Reshaping a nanobody against a STAS-like domain protein

The starting design was a 123-residue nanobody that sat against the helices and an adjoining strand of a STAS-like domain-containing protein from Lachnospiraceae. No assay was run, so the structures and all effects on binding below are model predictions.

Target sequence: MAEKLKVKDIINTKLADDNNKGDCIYNEIVELSKKTDEITVDFEGIQLVNTAFLNNAIGRLFNSKEFDLTKSHITITHLGSDMMPLLKESIKVAKLKYMK

Starting nanobody: QVQLQESGGGLVQAGGSLRLSCTASGRSIDNYNMGWFRQAPGKDREFVAAIRWVDGSTDNAGSVKGRFTISRDNAKNTVYLQMNSLKPEDTAVYYCAARNTLGPLTLESAKYWGQGTQVTVSS

Predicted structure:
Amino acid sequence: MAEKLKVKDIINTKLADDNNKGDCIYNEIVELSKKTDEITVDFEGIQLVNTAFLNNAIGRLFNSKEFDLTKSHITITHLGSDMMPLLKESIKVAKLKYMK
Amino acid sequence: QVQLQESGGGLVQAGGSLRLSCTASGRSIDNYNMGWFRQAPGKDREFVAAIRWVDGSTDNAGSVKGRFTISRDNAKNTVYLQMNSLKPEDTAVYYCAARNTLGPLTLESAKYWGQGTQVTVSS
């Protein structure tokens, strides 16, 4: 069963732009993963992201003791093409830190 | 919804090379993990290679490591499998597969499949 997490609804703003908002999304993903193995993280209505947010919300999943990407399938939707490079950078940085 | 179309299969002598292409339509593959699987006669479908959308990193099955290289060209919405030093045991139908998740592409996690292209390696 797939569950949808609407980022705007969790952070209550269109601006996904700081670490604390990122942590809120991470925590919601971890909690949903206890109930389902299919999670959609939906960026509909988000006007701005930065790497501070993305590092904590998504990058963190790649080096988490609380979450396993091989068992929980995370899909990113409605992230604009201008924001996608920032997400890729955040994940790249997270994977490098994990591999140190 | 994503549609995948393989091409480039055919007959090739052992030791030869072949490049498979998989062109996606319906959606950009920019956020899709892409991969190749194969099924030889009388055998189960097996993983060959995958490439991740997030950082371009790749995995290869041990049986093809050093011989096969997966790559992607997002501008052309296409993924490639370069197959070198081909052996008769590489004979199979090769399938392109995709999933738009952050985690790895596996036989279990793949959601979209092409119809397959035949590769035949003669001795």
């Amino acid at each position: 069963m797939a569950e949808k997490l609407k980022v705007k609804d969790i952070i209550n703003t269109k601006l996904a732009d700081d670490n604390n908002k990122g942590d809120c999304i991470y925590n919601e993903i971890v909690e949903l993963s206890k109930k389902t193995d299919e999670i959609t993280v939906d960026f509909e209505g988000i006007q701005l992201v930065n790497t501070a947010f993305l590092n904590n919300a998504i990058g963190r999943l790649f080096n988490s003791k609380e979450f396993d990407l091989t068992k929980s399938h995370i899909t990113i939707t409605h992230l604009g093409s201008d924001m996608m490079p920032l997400l890729k950078e955040s994940i790249k940085v997270a994977k490098l830190k994990y591999m140190k | 919804q994503v549609q995948l179309q393989e091409s480039g299969g055919g007959l090739v002598q052992a030791g030869g090379s072949l490049r498979l292409s998989c062109t996606a339509s319906g959606r950009s593959i920019d956020n899709y993990n892409m991969g190749w699987f194969r099924q030889a006669p009388g055998k189960d479908r097996e993983f060959v290679a995958a490439i991740r959308w997030v950082d371009g990193s790749t995995d290869n099955a041990g049986s093809v490591k050093g011989r096969f290289t997966i790559s992607r060209d997002n501008a052309k919405n296409t993924v490639y499998l370069q197959m070198n030093s081909l052996k008769p045991e590489d004979t199979a139908v090769y399938y392109c597969a995709a999933r738009n998740t952050l985690g790895p592409l596996t036989l279990e996690s793949a959601k979209y499949w092409g119809q397959g292209t035949q590769v035949t390696v003669s001795s």

Residues are numbered sequentially along each chain, not by an antibody scheme. In CDR3, the binder's Leu102 lay against hydrophobic target residues and made a backbone hydrogen bond with the target's Ile74. In CDR2, Trp53 rested on the target's Met84, Leu87 and Lys88, and Val54 on its Ile91. Binder residues Asp30, Asp55 and Arg99 added salt bridges. Each mutant was built on the best design so far, the incumbent, and compared with it.

K111L replaced a CDR3 lysine that had no steady contact with the target. The mutant scored below the incumbent. Leucine found no partner either, and the binder's Asp55 stopped packing on the target's Lys95. The local contacts did not explain the decline.

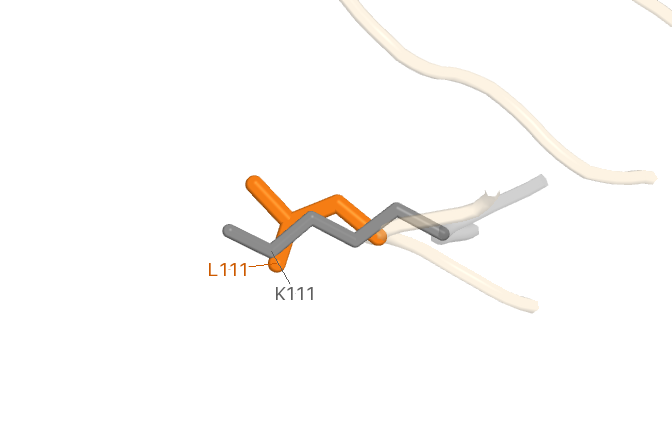
K111L, with no target residue near enough to draw; in the close-ups the old side chain is gray, the new one orange and target residues blue. Throughout, dashed lines are the polar contacts of just the one model drawn; some don't hold up in repeat predictions, and the text doesn't count them.

D55F changed the CDR2 aspartate that packed against the target's Lys95 and formed a salt bridge with it. This was computed to be strongly unfavorable, and the model could no longer place the binder with confidence. A neutral ring cannot make that ion pair, and it probably suited this lysine-rich helix poorly.

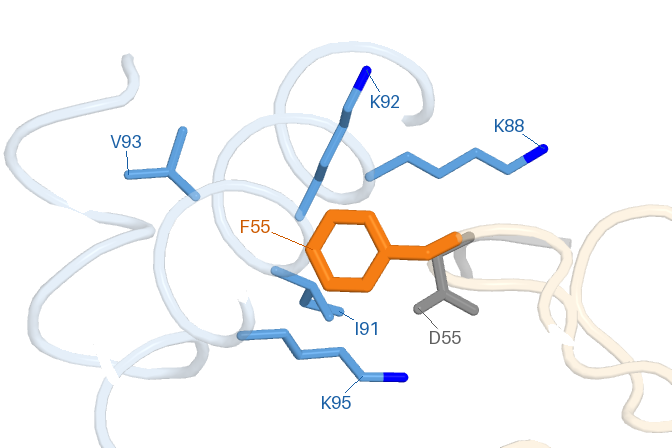
D55F laid onto the earlier pose, with target Lys88, Ile91, Lys92 and Lys95.

P104N swapped the CDR3 proline resting on the target's Thr70 for asparagine. A large drop in affinity was predicted, with no reliable pose. Proline restricts the backbone as well as offering a nonpolar face, so the loop may have lost both shape and packing.

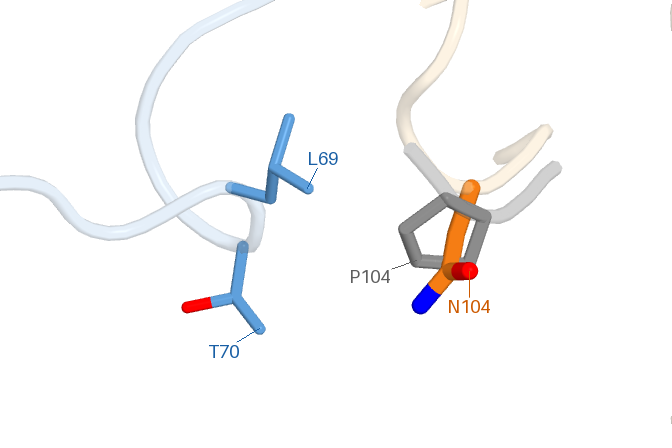
P104N beside target Leu69 and Thr70.

D30F put a phenylalanine in CDR1, where aspartate had paired with the target's Lys88. It scored below the incumbent, and its placement was uncertain. Trading a complementary charge for a bulky hydrophobic group at a probably exposed spot was a plausible cause.

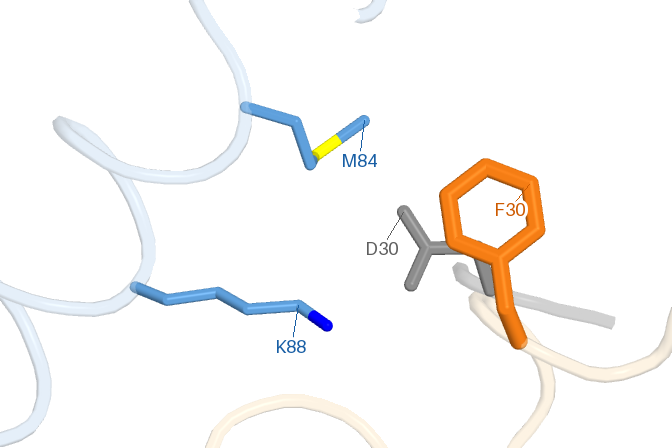
D30F with target Met84 and Lys88.

N100V altered a CDR3 asparagine that only grazed the target's Ile74, Thr75 and Ile76. The mutant fell far below the incumbent and had no dependable pose. Such light contacts hardly accounted for this. Asparagine may have supported a loop conformation that a residue branched at the beta carbon disfavored.

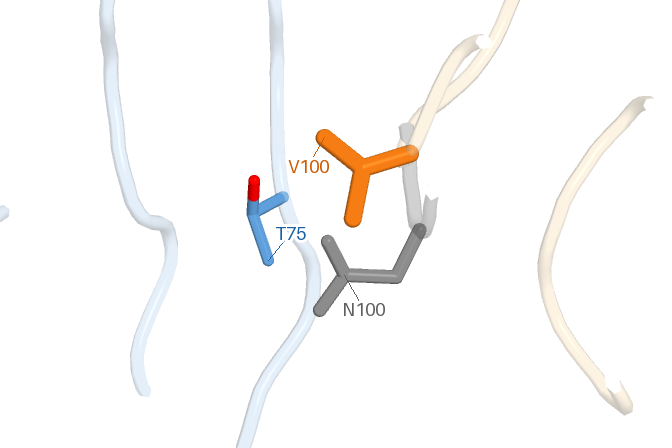
N100V next to target Thr75.

L102V shortened the leucine that packed on the target's Phe62, Ile74 and Ile76 and bonded to the Ile74 backbone. The change was expected to reduce affinity, and the docking became uncertain. Valine is one carbon smaller and probably could not reach as far into this hydrophobic pocket.

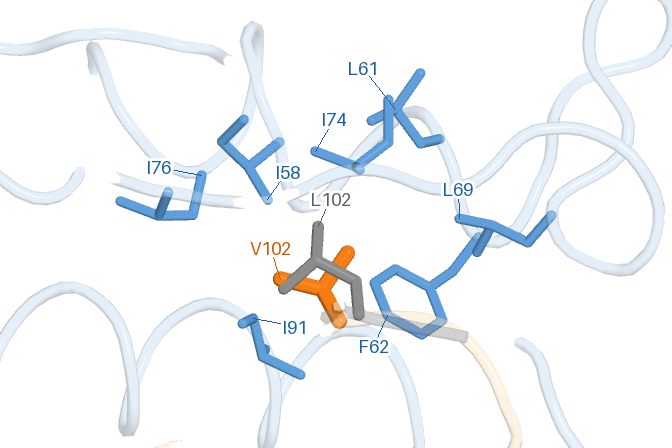
L102V among target Leu61, Phe62, Ile74, Ile76 and Ile91.

The next mutant combined D30E, V54I, T101Y and G103S. On the target, the binder's Asp30 had paired with Lys88, Val54 had packed on Ile91, Thr101 had lain against His73 and Ile74, and Gly103 had brushed Leu69. Together the changes were computed to be highly unfavorable, leaving no trustworthy pose. All of them added bulk, so crowding was possible, but none could be singled out.

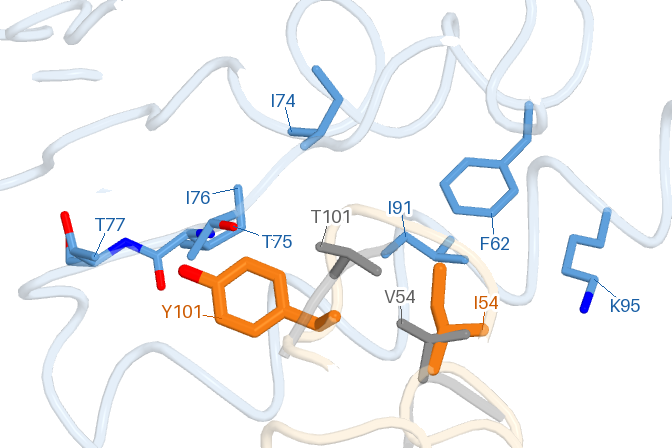
T101Y and V54I laid onto the earlier pose, with target Phe62, Ile74, Ile76, Ile91 and Lys95.

G103Y placed a large ring where the binder's glycine had made only glancing contact with the target's Leu69. It scored far below the incumbent, with no settled binding geometry. Glycine permits tight approaches and unusual backbone angles, and the CDR3 tip may have needed either.

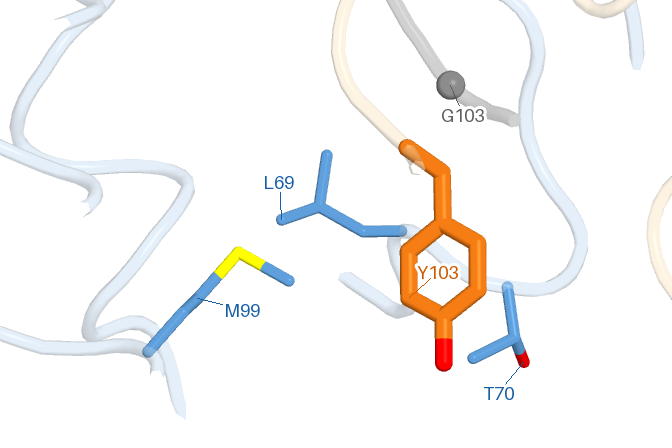
G103Y with target Leu69, Thr70 and Met99.

G103L tried an aliphatic side chain at that same glycine beside the target's Leu69. This too was expected to reduce affinity sharply, and no clear pose emerged. With tyrosine and leucine faring alike, lack of room or backbone freedom seemed a likelier problem than the particular chemistry.

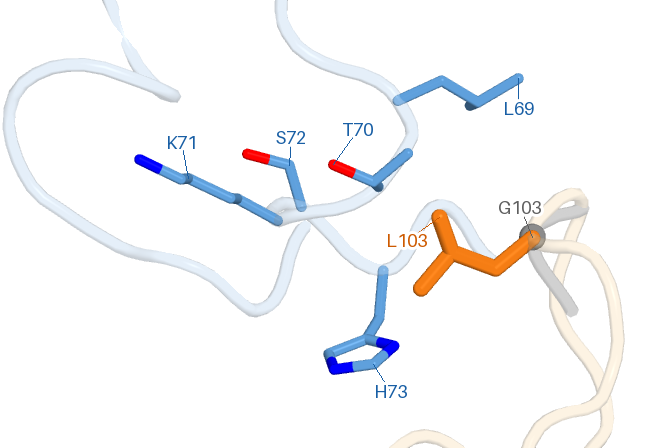
G103L along the target segment from Leu69 to His73.

L102I rearranged the side chain lying on the target's Phe62, Ile74 and Ile76 without changing its size. The mutant scored above the incumbent and replaced it. Isoleucine kept Phe62, Ile74 and the backbone hydrogen bond, while exchanging Ile76 for Leu69. Unlike valine, it retained leucine's volume, and its shape apparently fitted the pocket better in this pose.

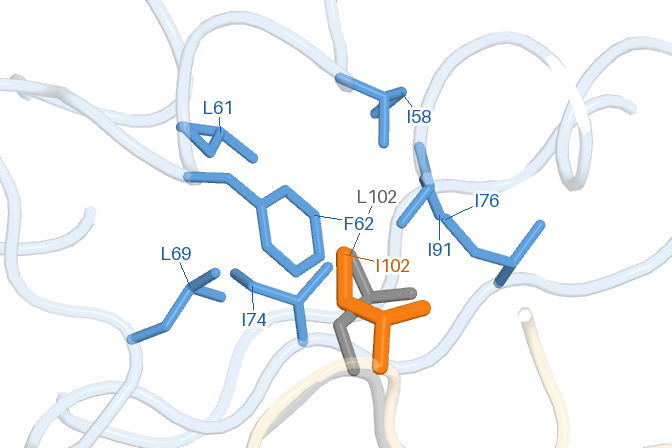
L102I among target Phe62, Leu69, Ile74 and Ile76.

I102G removed the side chain now packed on the target's Phe62, Leu69 and Ile74. The computed effect was severely unfavorable, and the binder had no convincing placement. Glycine could in principle still make the backbone bond, which suggested that filling the pocket was what held this loop down.

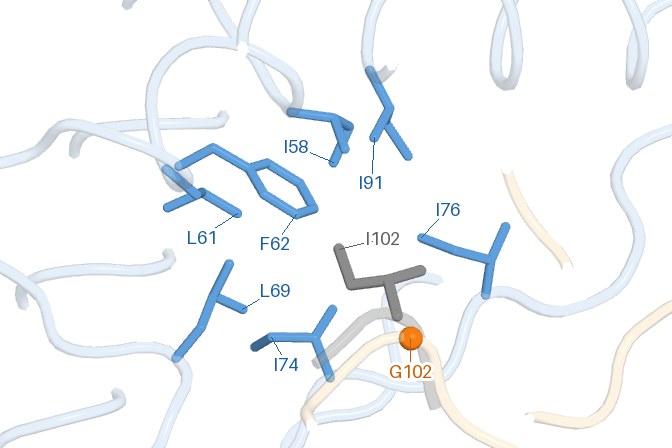
I102G laid onto the earlier pose, with target Phe62, Leu69, Ile74 and Ile76.

N100T returned to the binder's asparagine, which in this incumbent skimmed the target's Ile74 and Thr75. It scored far lower and gave no reliable pose. Threonine is polar but branched like valine, so the loop in this form may have tolerated that shape poorly.

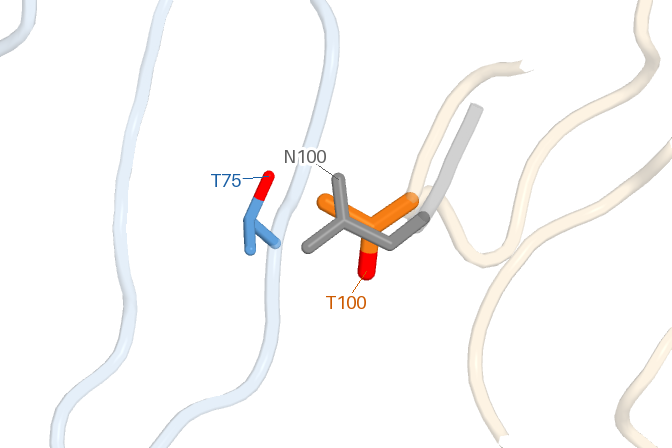
N100T next to target Thr75.

S109L enlarged a CDR3 serine that just reached the target's His73. The change was expected to reduce affinity greatly, and the pose was left in doubt. So faint a contact explained little, though leucine may have crowded the histidine or disturbed the loop.

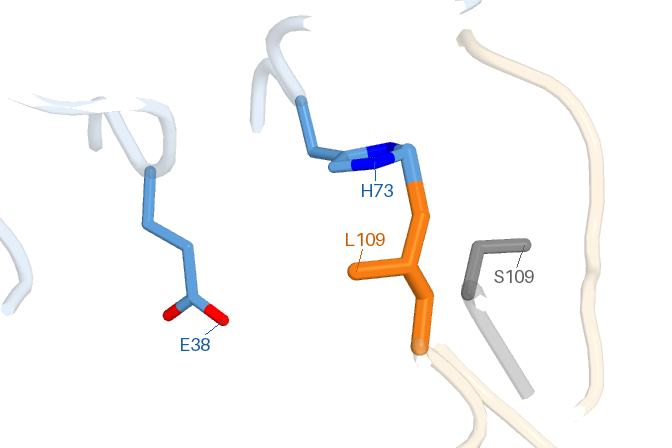
S109L with target Glu38 and His73.

R99H changed the CDR3 arginine that formed a salt bridge with the target's Glu38. The result was computed to be unfavorable. Histidine made no steady contact, and the binder's Asp55 again lost its packing on the target's Lys95. Shorter and mostly neutral, histidine presumably gave up the ion pair with nothing gained in return.

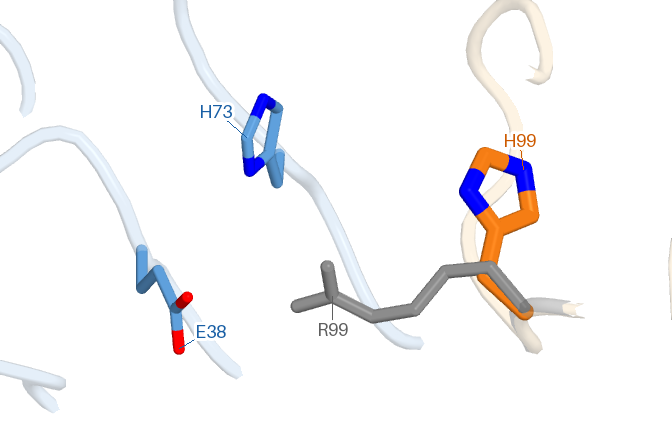
R99H with target Glu38 and His73.

Another mutant carried N100T, T101I, I102L and T106R together. Beforehand, Asn100 had skimmed the target's Ile74 and Thr75, Thr101 had packed on His73 and Ile74, Ile102 had sat against Phe62, Leu69 and Ile74, and Thr106 had lacked a steady partner. The combination was expected to enhance affinity and became the incumbent.

The pose shifted. The binder's Thr100 packed on the target's His73 and Ile74, hydrogen bonding to His73 and to the Ile74 backbone. The restored Leu102 met the target's Ile58, Phe62, Ile74 and Ile91, while Ile101 made only light contacts and Arg106 no steady ones. Elsewhere, the binder's Trp53 gained packing on Ile91, Val54 gained packing on Lys88 and Asp30 regained its bridge to Lys88, while Asp55 and Ser57 let go of Lys95. N100T alone had scored far lower, so its effect evidently depended on the accompanying changes. The loop probably settled differently as a whole, and no one change could take the credit.

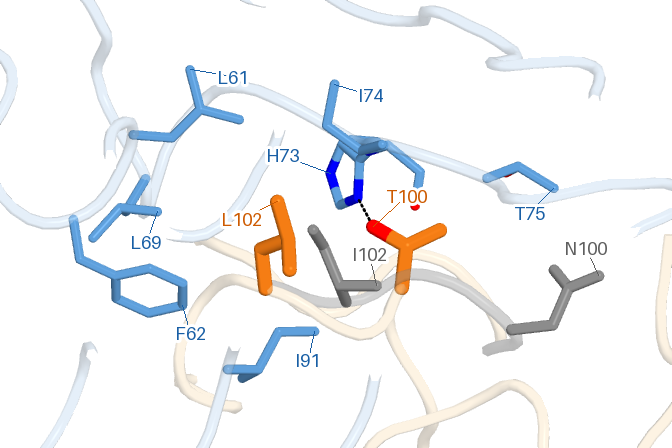
I102L and N100T with target Phe62, His73, Ile74 and Ile91.

R99L replaced an arginine that by now packed on the target's His73 and hydrogen bonded to the backbone of Leu69, Thr70 and Ser72. The mutant scored above the incumbent and was carried forward. Leucine itself only brushed His73, but the pose moved again. In CDR1, Arg27 formed a salt bridge with the target's Glu38, and Asn31 packed on Thr75 and bonded to the Ile76 backbone. The binder gave up the bridge from Asp30 to Lys88, the hydrogen bond from Thr100 to His73 and the contact of Leu102 with Ile58. Removing the long arginine may have let CDR1 close in, a benefit not seen with histidine in the earlier background.

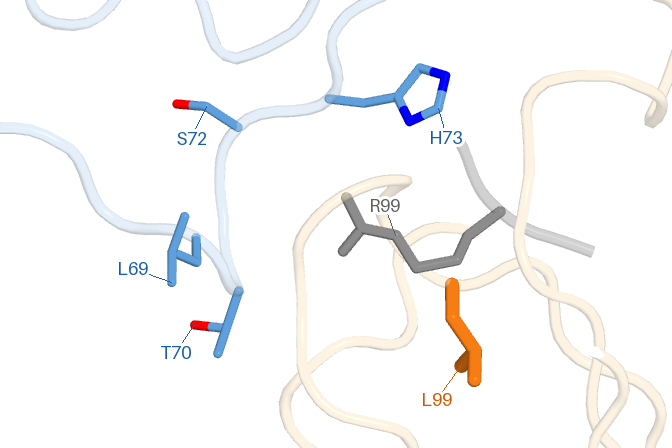
R99L with target Leu69, Thr70, Ser72 and His73.

That mutant was the best overall. It scored far above the starting design, had a confidently predicted interface, and differed from the start by R99L, N100T, T101I and T106R.

Final nanobody: QVQLQESGGGLVQAGGSLRLSCTASGRSIDNYNMGWFRQAPGKDREFVAAIRWVDGSTDNAGSVKGRFTISRDNAKNTVYLQMNSLKPEDTAVYYCAALTILGPLRLESAKYWGQGTQVTVSS

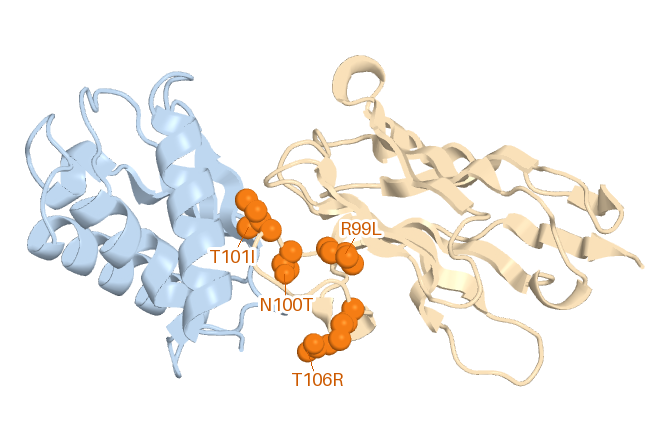
The final complex, with the target pale blue, the binder pale orange and side chains that differ from the start as orange spheres.

For this target, the predictions favored a leucine-sized hydrophobic residue at binder position 102, which ended up against the target's Leu61, Phe62, Leu69 and Ile91. Beside it, the binder's Thr100 and Ile101 combined packing and hydrogen bonding along the target's Leu69 to Ile74 stretch, and Pro104 lay on Thr70 and Met99. On the helix, the model favored nonpolar packing from the binder's Trp53 and Val54 around Met84, Lys88 and Ile91, with an acidic Asp55 now paired to Lys92. The target's acidic patch called for positive charges and hydrogen bond donors: the binder's Arg27, Tyr32 and Tyr112 met Glu38, and Lys111 bridged to Asp37. Many of these positions were never varied alone, so their roles rest on the modelled structure.

The predictions argued against shrinking binder residue 102, adding bulk at Gly103 or Ser109, exchanging Pro104 for asparagine, putting rings in place of Asp30 or Asp55, and turning Lys111 into leucine. Those tests came from earlier poses. Positions 99 to 101 appeared to depend on their surroundings, and the favored leucine, threonine and isoleucine there are best treated as a set.